# Mutating a minibinder against an Acinetobacter DUF551 domain-containing protein

Target sequence: MGWISVDDRLPEIDKNCWRTDLPLYVLIDGFGVSMAYPAKWNDDPFCWIPANIMSHSGDKHPEVNDKNNLIGVTHWQPLPKPPKDKPL

Starting binder sequence: SYENQERLEALWKEMHKVKTAAEMEAKLAELRALRAEFKKDPDAYEAQKIWIDFMEQNILAWLAKQ

Modelled complex:
Amino acid sequence: MGWISVDDRLPEIDKNCWRTDLPLYVLIDGFGVSMAYPAKWNDDPFCWIPANIMSHSGDKHPEVNDKNNLIGVTHWQPLPKPPKDKPL
Amino acid sequence: SYENQERLEALWKEMHKVKTAAEMEAKLAELRALRAEFKKDPDAYEAQKIWIDFMEQNILAWLAKQ
Repeated sequence: MGWISVDDRLPEIDKNCWRTDLPLYVLIDGFGVSMAYPAKWNDDPFCWIPANIMSHSGDKHPEVNDKNNLIGVTHWQPLPKPPKDKPL
Repeated sequence: SYENQERLEALWKEMHKVKTAAEMEAKLAELRALRAEFKKDPDAYEAQKIWIDFMEQNILAWLAKQ
């Protein structure tokens, strides 16, 4: 299956980045499967930011993000690797 | 395929820059064409289906609010 519990480990965020470049698959308690960015706001702990285009303010690093963090992410999954041998 | 995956990633980023309903409808058509390309390889489609579905839902929600 490939789902990773947030209690087992969290995805890595590149050292110089406030969030990942692409969203990951997430499982949200009470909602189901969605997509979210792993993020780390300045000195705050790791958090999940919604990837919905209506909810996301773009690529700009906000000063504070204490109102839009996703609650209830229980599992996550990396994006699948593309097949190397099938170019089309 | 690698090219389909690259296009999906690019399309995700492009849809955040769309300003008009006409542009977003064009992205929707492109996404649907890309879904059809993914379906030619069921294993590749299964791997990306969650993201493709999420993108389509977001485009449709955006259009509904225009």

All structures and binding effects described here are predicted by computation rather than measured.

## Design 1: I50V/K65M

I50V/K65M leaves the modelled interaction about as strong as before. In the binder's third helix, Val50 keeps isoleucine's contacts with target Tyr25 and Val33, and Met65 replaces lysine against target Met54. Both sites appear to accept another aliphatic chain, but the starting binder remains the parent.

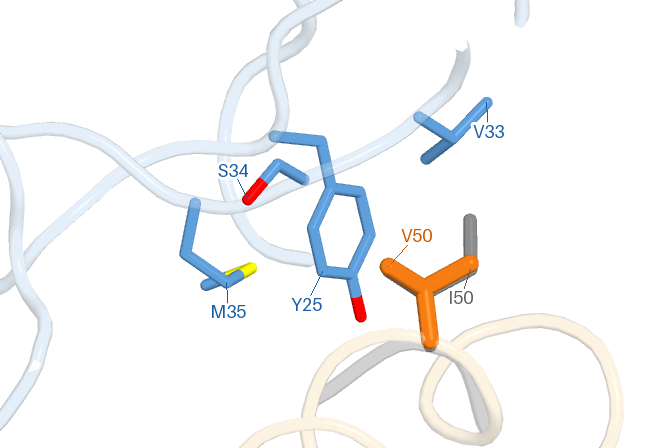
I50V near target Tyr25, Val33 and Met35, with the old side chain gray, the new one orange and target residues blue. The close-ups each come from a single predicted structure, whose polar contacts are dashed; the discussion ignores those that don't recur across predictions.

## Design 2: A47N/I50R

With A47N/I50R, the modelled interface deteriorates sharply, and no reliable binding arrangement emerges. The parent's Ala47 rests on target Pro80, while Ile50 covers target Tyr25 and Val33. Polar and charged replacements probably suit these nonpolar contacts poorly, though either mutation could be responsible.

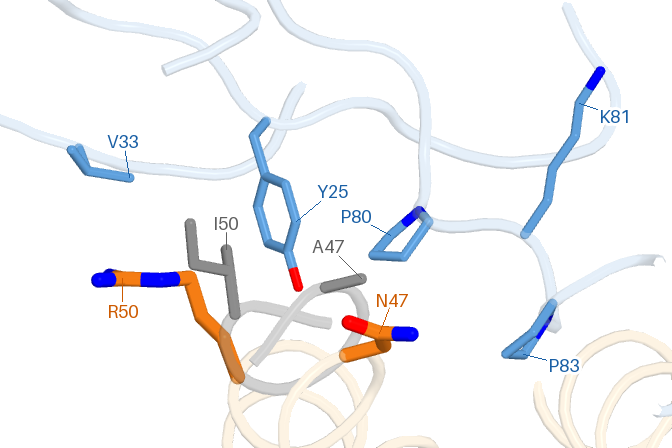
A47N/I50R near target Tyr25, Val33 and Pro80.

## Design 3: K13N/F54A

K13N/F54A makes the modelled interaction much weaker, leaving the binder's placement uncertain. Asparagine cannot reproduce the salt bridge from binder Lys13 to target Asp21, and alanine lacks the ring that Phe54 lays against target Met35, Ala51 and Asn52. Both losses may matter.

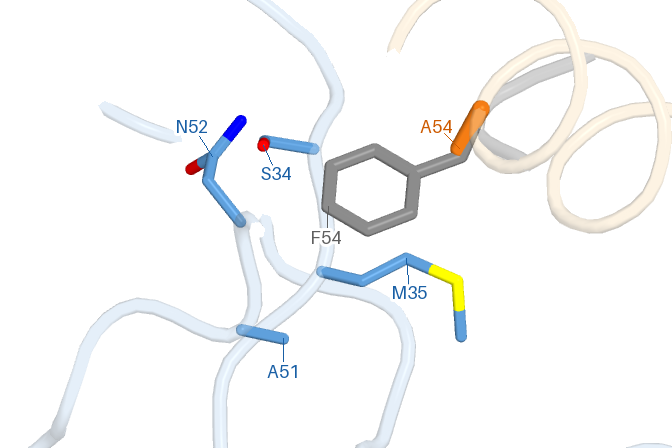
F54A, superimposed on the parent's pose, near target Met35, Ala51 and Asn52.

## Design 4: W12Y/W51M

The modelled interface improves with W12Y/W51M. In the first helix, Tyr12 keeps tryptophan's contact with target Pro23 and hydrogen bond to Tyr37. It adds packing against target Leu22 and Tyr37, and hydrogen-bonds to the backbone of target Ala51. In the third helix, Met51 retains target Tyr25 and Met35 but gives up Leu22 and Leu79.

Binder Lys13 now also touches target Leu22. The smaller side chains may let the helices settle more closely, although their contributions cannot be separated. This design becomes the parent.

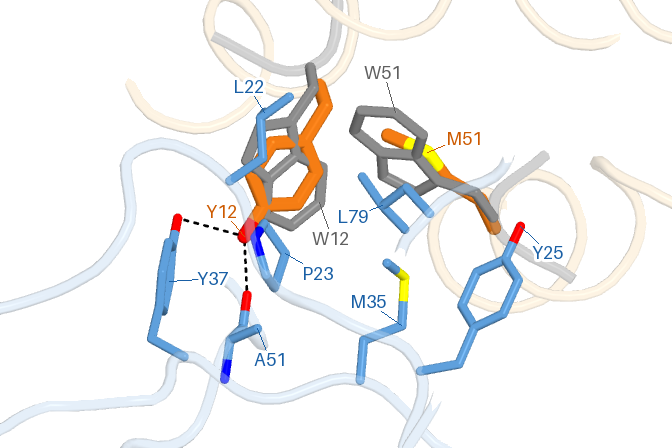
W12Y/W51M among target Leu22, Pro23, Tyr25, Met35, Tyr37 and Ala51.

## Design 5: Q57I/A61L

Q57I/A61L weakens the modelled interaction. The parent's Gln57 and Ala61 both touch target His56, whereas neither replacement holds a lasting contact. Binder Asn58 also loses its hydrogen bond to the backbone of target Ile53, and Trp62 leaves target Met54, suggesting that this end of the helix sits less well.

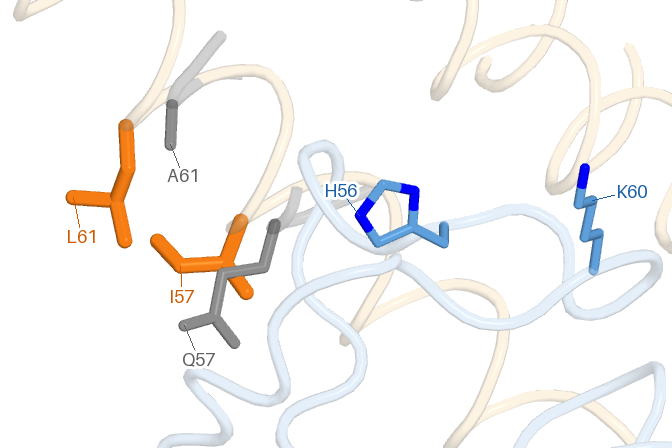
Q57I/A61L near target His56 and Lys60.

## Design 6: F54V/W62E

Under F54V/W62E, the modelled interaction becomes far weaker, with no dependable docked structure. Valine shortens binder residue 54, and glutamate puts a charge where Trp62 covered target Ile53 and Met54. Removing two aromatic rings probably sacrifices too much hydrophobic packing.

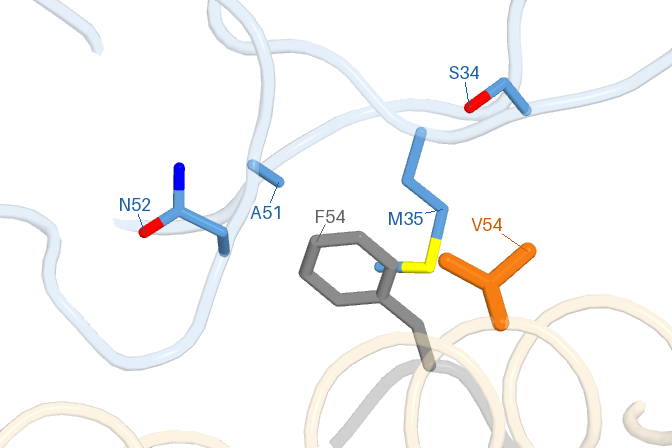
F54V beside target Met35, Ala51 and Asn52.

## Design 7: Y2S/A22E/Q48W

Y2S/A22E/Q48W strengthens the modelled interaction. Binder Gln48 touched target Pro80; Trp48 covers both Pro80 and Leu79, and binder Met51 now reaches Leu79 too. Ser2 gives up tyrosine's contact with target Pro82, while residue 22, in the second helix, has no persistent contact before or after.

A broad ring against leucine and proline is the likeliest source of the gain, though it is not tested alone. All three mutations pass into the new parent.

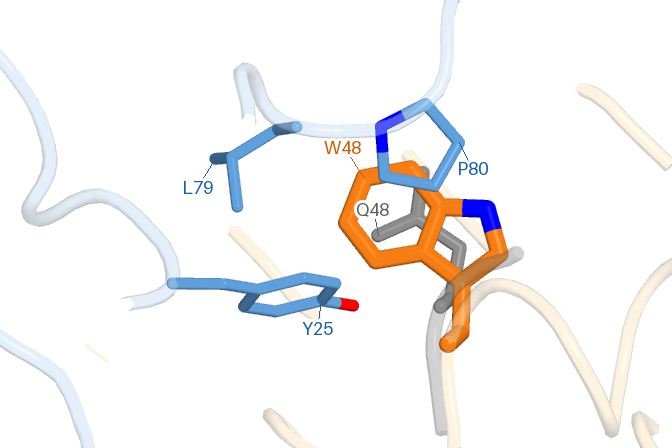
Q48W beside target Tyr25, Leu79 and Pro80.

## Design 8: Q5D/E9I/A61F

The modelled interaction is essentially unchanged by Q5D/E9I/A61F. Binder Asp5 loses glutamine's marginal contact with target Pro80 and Pro82, Ile9 replaces glutamate against target Leu22, and Phe61 newly reaches target Met54. Meanwhile, binder Tyr12 loses its hydrogen bond to target Ala51, and Lys13 leaves target Leu22. Gains and losses may cancel, and the parent is kept.

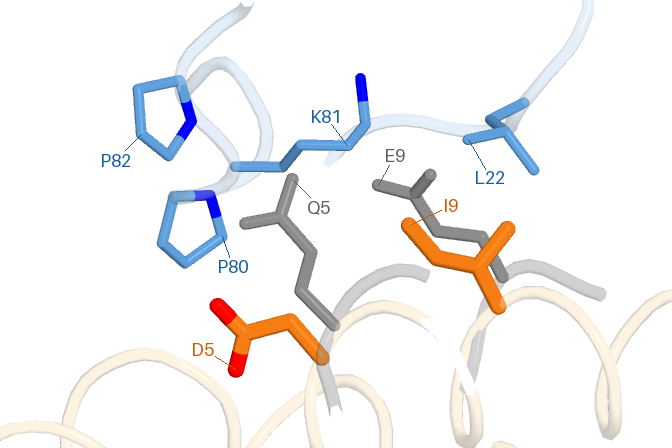
Q5D/E9I near target Leu22, Pro80 and Pro82.

## Design 9: S1E/S2W/E9M

S1E/S2W/E9M causes the modelled interface to deteriorate. Binder Trp2 reaches target Lys81, Pro82 and Pro83, which serine did not. Met9 keeps glutamate's contact with target Leu22, and residue 1 stays out of the interface. These contacts do not explain the decline, but they show that added packing need not help.

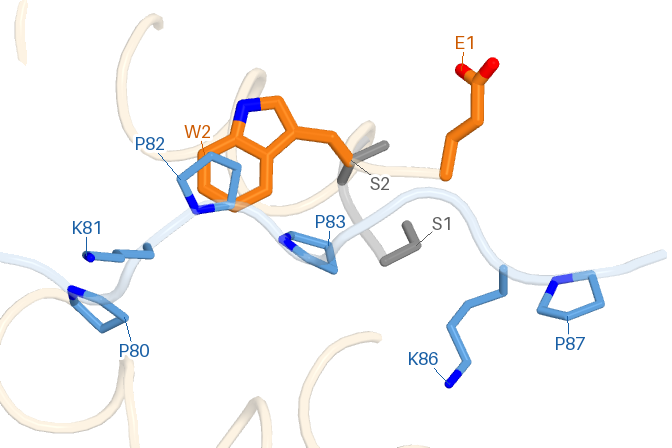
S1E/S2W near target Lys81, Pro82 and Pro83.

## Design 10: D53N/A61D

D53N/A61D makes no appreciable difference to the modelled interaction. Neither binder position holds a stable target contact before or after, which probably explains why moving a negative charge between them is tolerated. The parent stays the same.

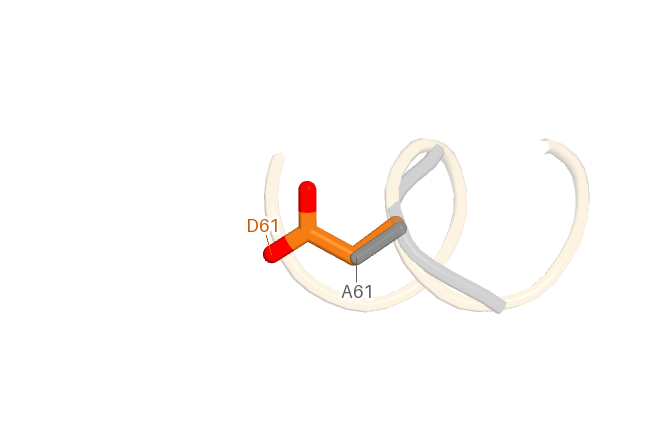
A61D, with no target residue close enough to be drawn.

## Design 11: K13R/W48Y/F54I

The modelled interface deteriorates greatly with K13R/W48Y/F54I. Binder Arg13 preserves the salt bridge to target Asp21. Tyr48 hydrogen-bonds to the backbone of target Pro80 but loses Leu79. Ile54 touches target Ser34 and Met35, abandoning Ala51 and Asn52, and binder Asn58 loses its hydrogen bond to target Ile53. The smaller side chains at 48 and 54 are more plausible causes than the arginine.

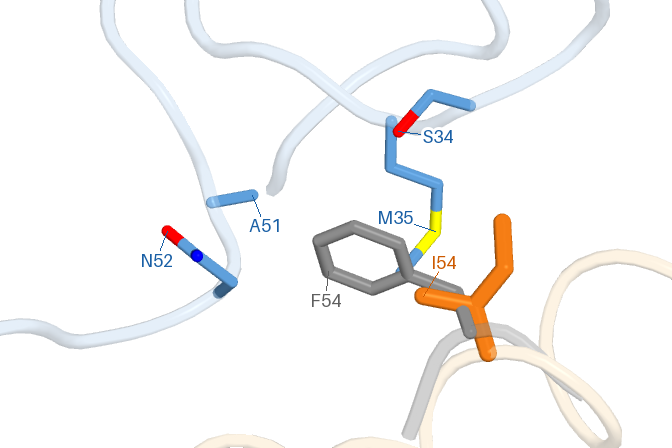
F54I near target Ser34, Met35, Ala51 and Asn52.

## Design 12: Q5N/Y12P/N58S

Q5N/Y12P/N58S severely weakens the modelled interaction, and the binder cannot be placed with confidence. Proline removes Tyr12's packing and hydrogen bonds and may distort the first helix. Serine is probably too short to match Asn58's hydrogen bonds to target Asn52 and the Ile53 backbone. Binder Gln5 only grazed the target, so its replacement seems less important.

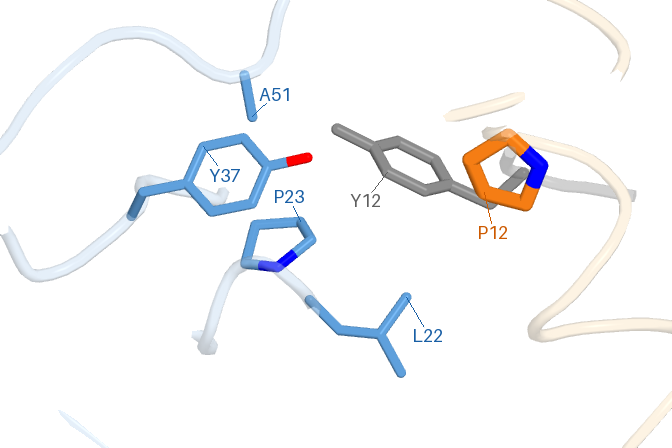
Y12P, superimposed on the parent's pose, near target Leu22, Pro23, Tyr37 and Ala51.

## Design 13: F54E/N58T

With F54E/N58T, the modelled interaction is much weaker. Binder Glu54 retains only target Met35, placing a charge beside a nonpolar side chain. Thr58 touches target Met54 but loses both of asparagine's hydrogen bonds. Binder Met15 and Lys65 also lose contact with target Ile53 and Met54, respectively, suggesting a looser hold on this stretch of the target.

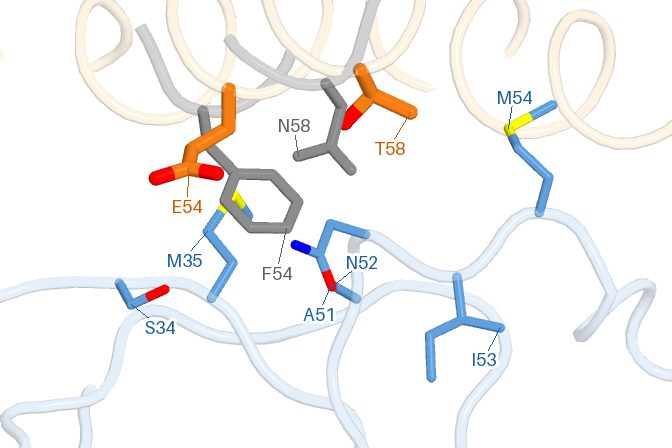
F54E/N58T near target Met35, Asn52, Ile53 and Met54.

## Design 14: A47F/I50Y

A47F/I50Y yields a weaker modelled interaction. Binder Phe47 adds packing against target Tyr25 and Leu79. Tyr50 extends to target Ser34 and Met35 and hydrogen-bonds to the Val33 and Ser34 backbone. However, binder Tyr12 loses target Leu22, and Met51 loses target Leu79. The larger rings may gain their own contacts by displacing useful ones.

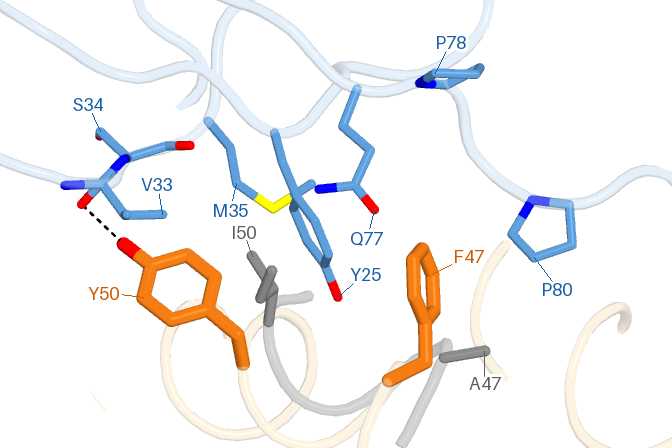
A47F/I50Y near target Tyr25, Val33, Ser34, Met35 and Pro80.

## Design 15: A47V/K65E

The modelled interface also deteriorates with A47V/K65E. Binder Val47 keeps alanine's backbone hydrogen bond to target Tyr25 and contact with Pro80, and Glu65 still touches target Met54. Binder Trp48, however, loses target Leu79. Valine's branching may disturb its neighbor, though the charge reversal at 65 could also contribute.

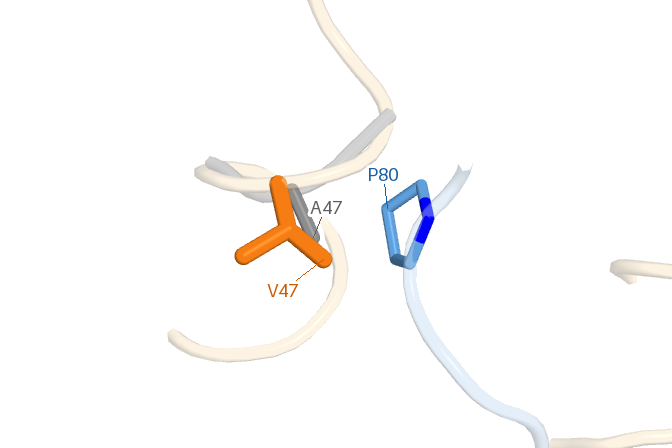
A47V beside target Pro80.

## Design 16: S2D/F54V

S2D/F54V greatly weakens the modelled interaction. Binder Asp2 only skims target Pro82 and Asp85, while Val54 keeps target Met35 but loses Ala51 and Asn52. Binder Asn58 shifts its backbone partner from target Ile53 to Ala51, Tyr12 loses its hydrogen bond to that alanine, and Lys65 leaves target Met54. Since residue 2 is peripheral, losing the phenyl ring is the likelier cause.

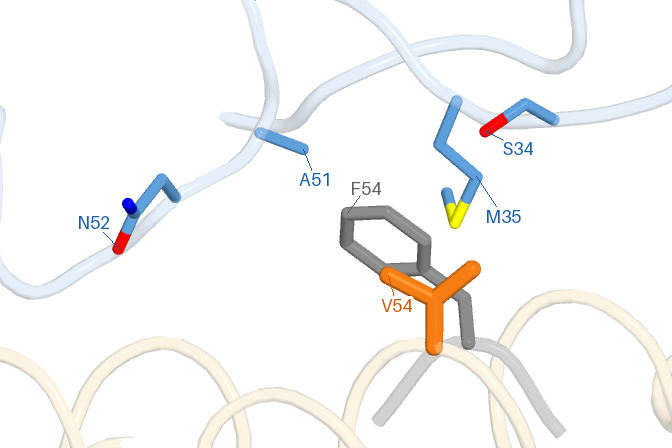
F54V near target Ser34, Met35, Ala51 and Asn52.

## Design 17: I50D/F54Y/I59E

I50D/F54Y/I59E leaves the modelled interaction far weaker, without a trustworthy bound structure. Binder Asp50 brings charge to the site on target Tyr25 and Val33, Tyr54 adds a hydroxyl to a packed ring, and Glu59 replaces an isoleucine that only brushed target Ile53. Aspartate may be disruptive enough by itself, so tyrosine's suitability remains unresolved.

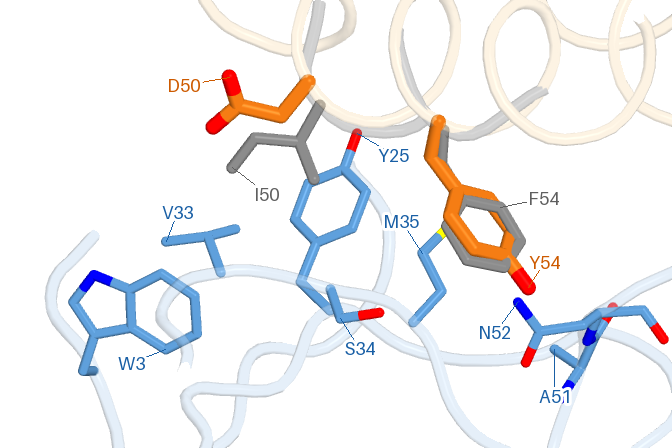
I50D/F54Y, superimposed on the parent's pose, near target Tyr25, Val33, Met35 and Ala51.

## The final design

Design 7 is the best overall, carrying Y2S/W12Y/A22E/Q48W/W51M. Its modelled interaction is far stronger than the starting binder's, and its interface is predicted with confidence.

Final sequence: SSENQERLEALYKEMHKVKTAEEMEAKLAELRALRAEFKKDPDAYEAWKIMIDFMEQNILAWLAKQ

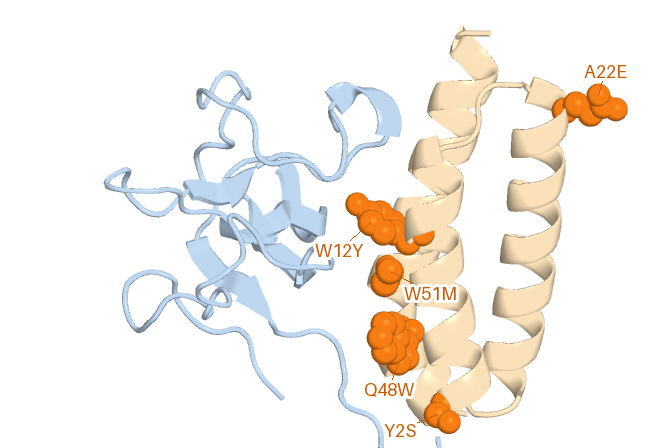
The final complex, with the target pale blue, the binder pale orange and side chains that differ from the start as orange spheres.

## What the predictions favor

The predictions favor a largely hydrophobic third helix. Binder Phe54 spans target Met35, Ala51 and Asn52, and every design replacing it fares much worse, although each also carries other mutations. Around target Tyr25, Leu79 and Pro80, the favored combination is a small Ala47, a broad Trp48, an aliphatic isoleucine or valine at 50 and a flexible Met51. Farther along, binder Asn58 supplies hydrogen bonds to target Asn52 and Ile53, while Trp62 covers Ile53 and Met54.

In the binder's first helix, Tyr12 combines ring packing with hydrogen bonds to target Tyr37 and Ala51. Lys13 pairs with target Asp21, and Met15 and His16 rest against target Ile53.

The predictions argue against charge at binder positions 50, 54 and 62, extra bulk at 47, proline at 12 and shorter side chains at 54 or 58. These preferences are inferred from combined mutations. Added contacts are expected to be useful mainly when they leave this central packing and its hydrogen bonds intact.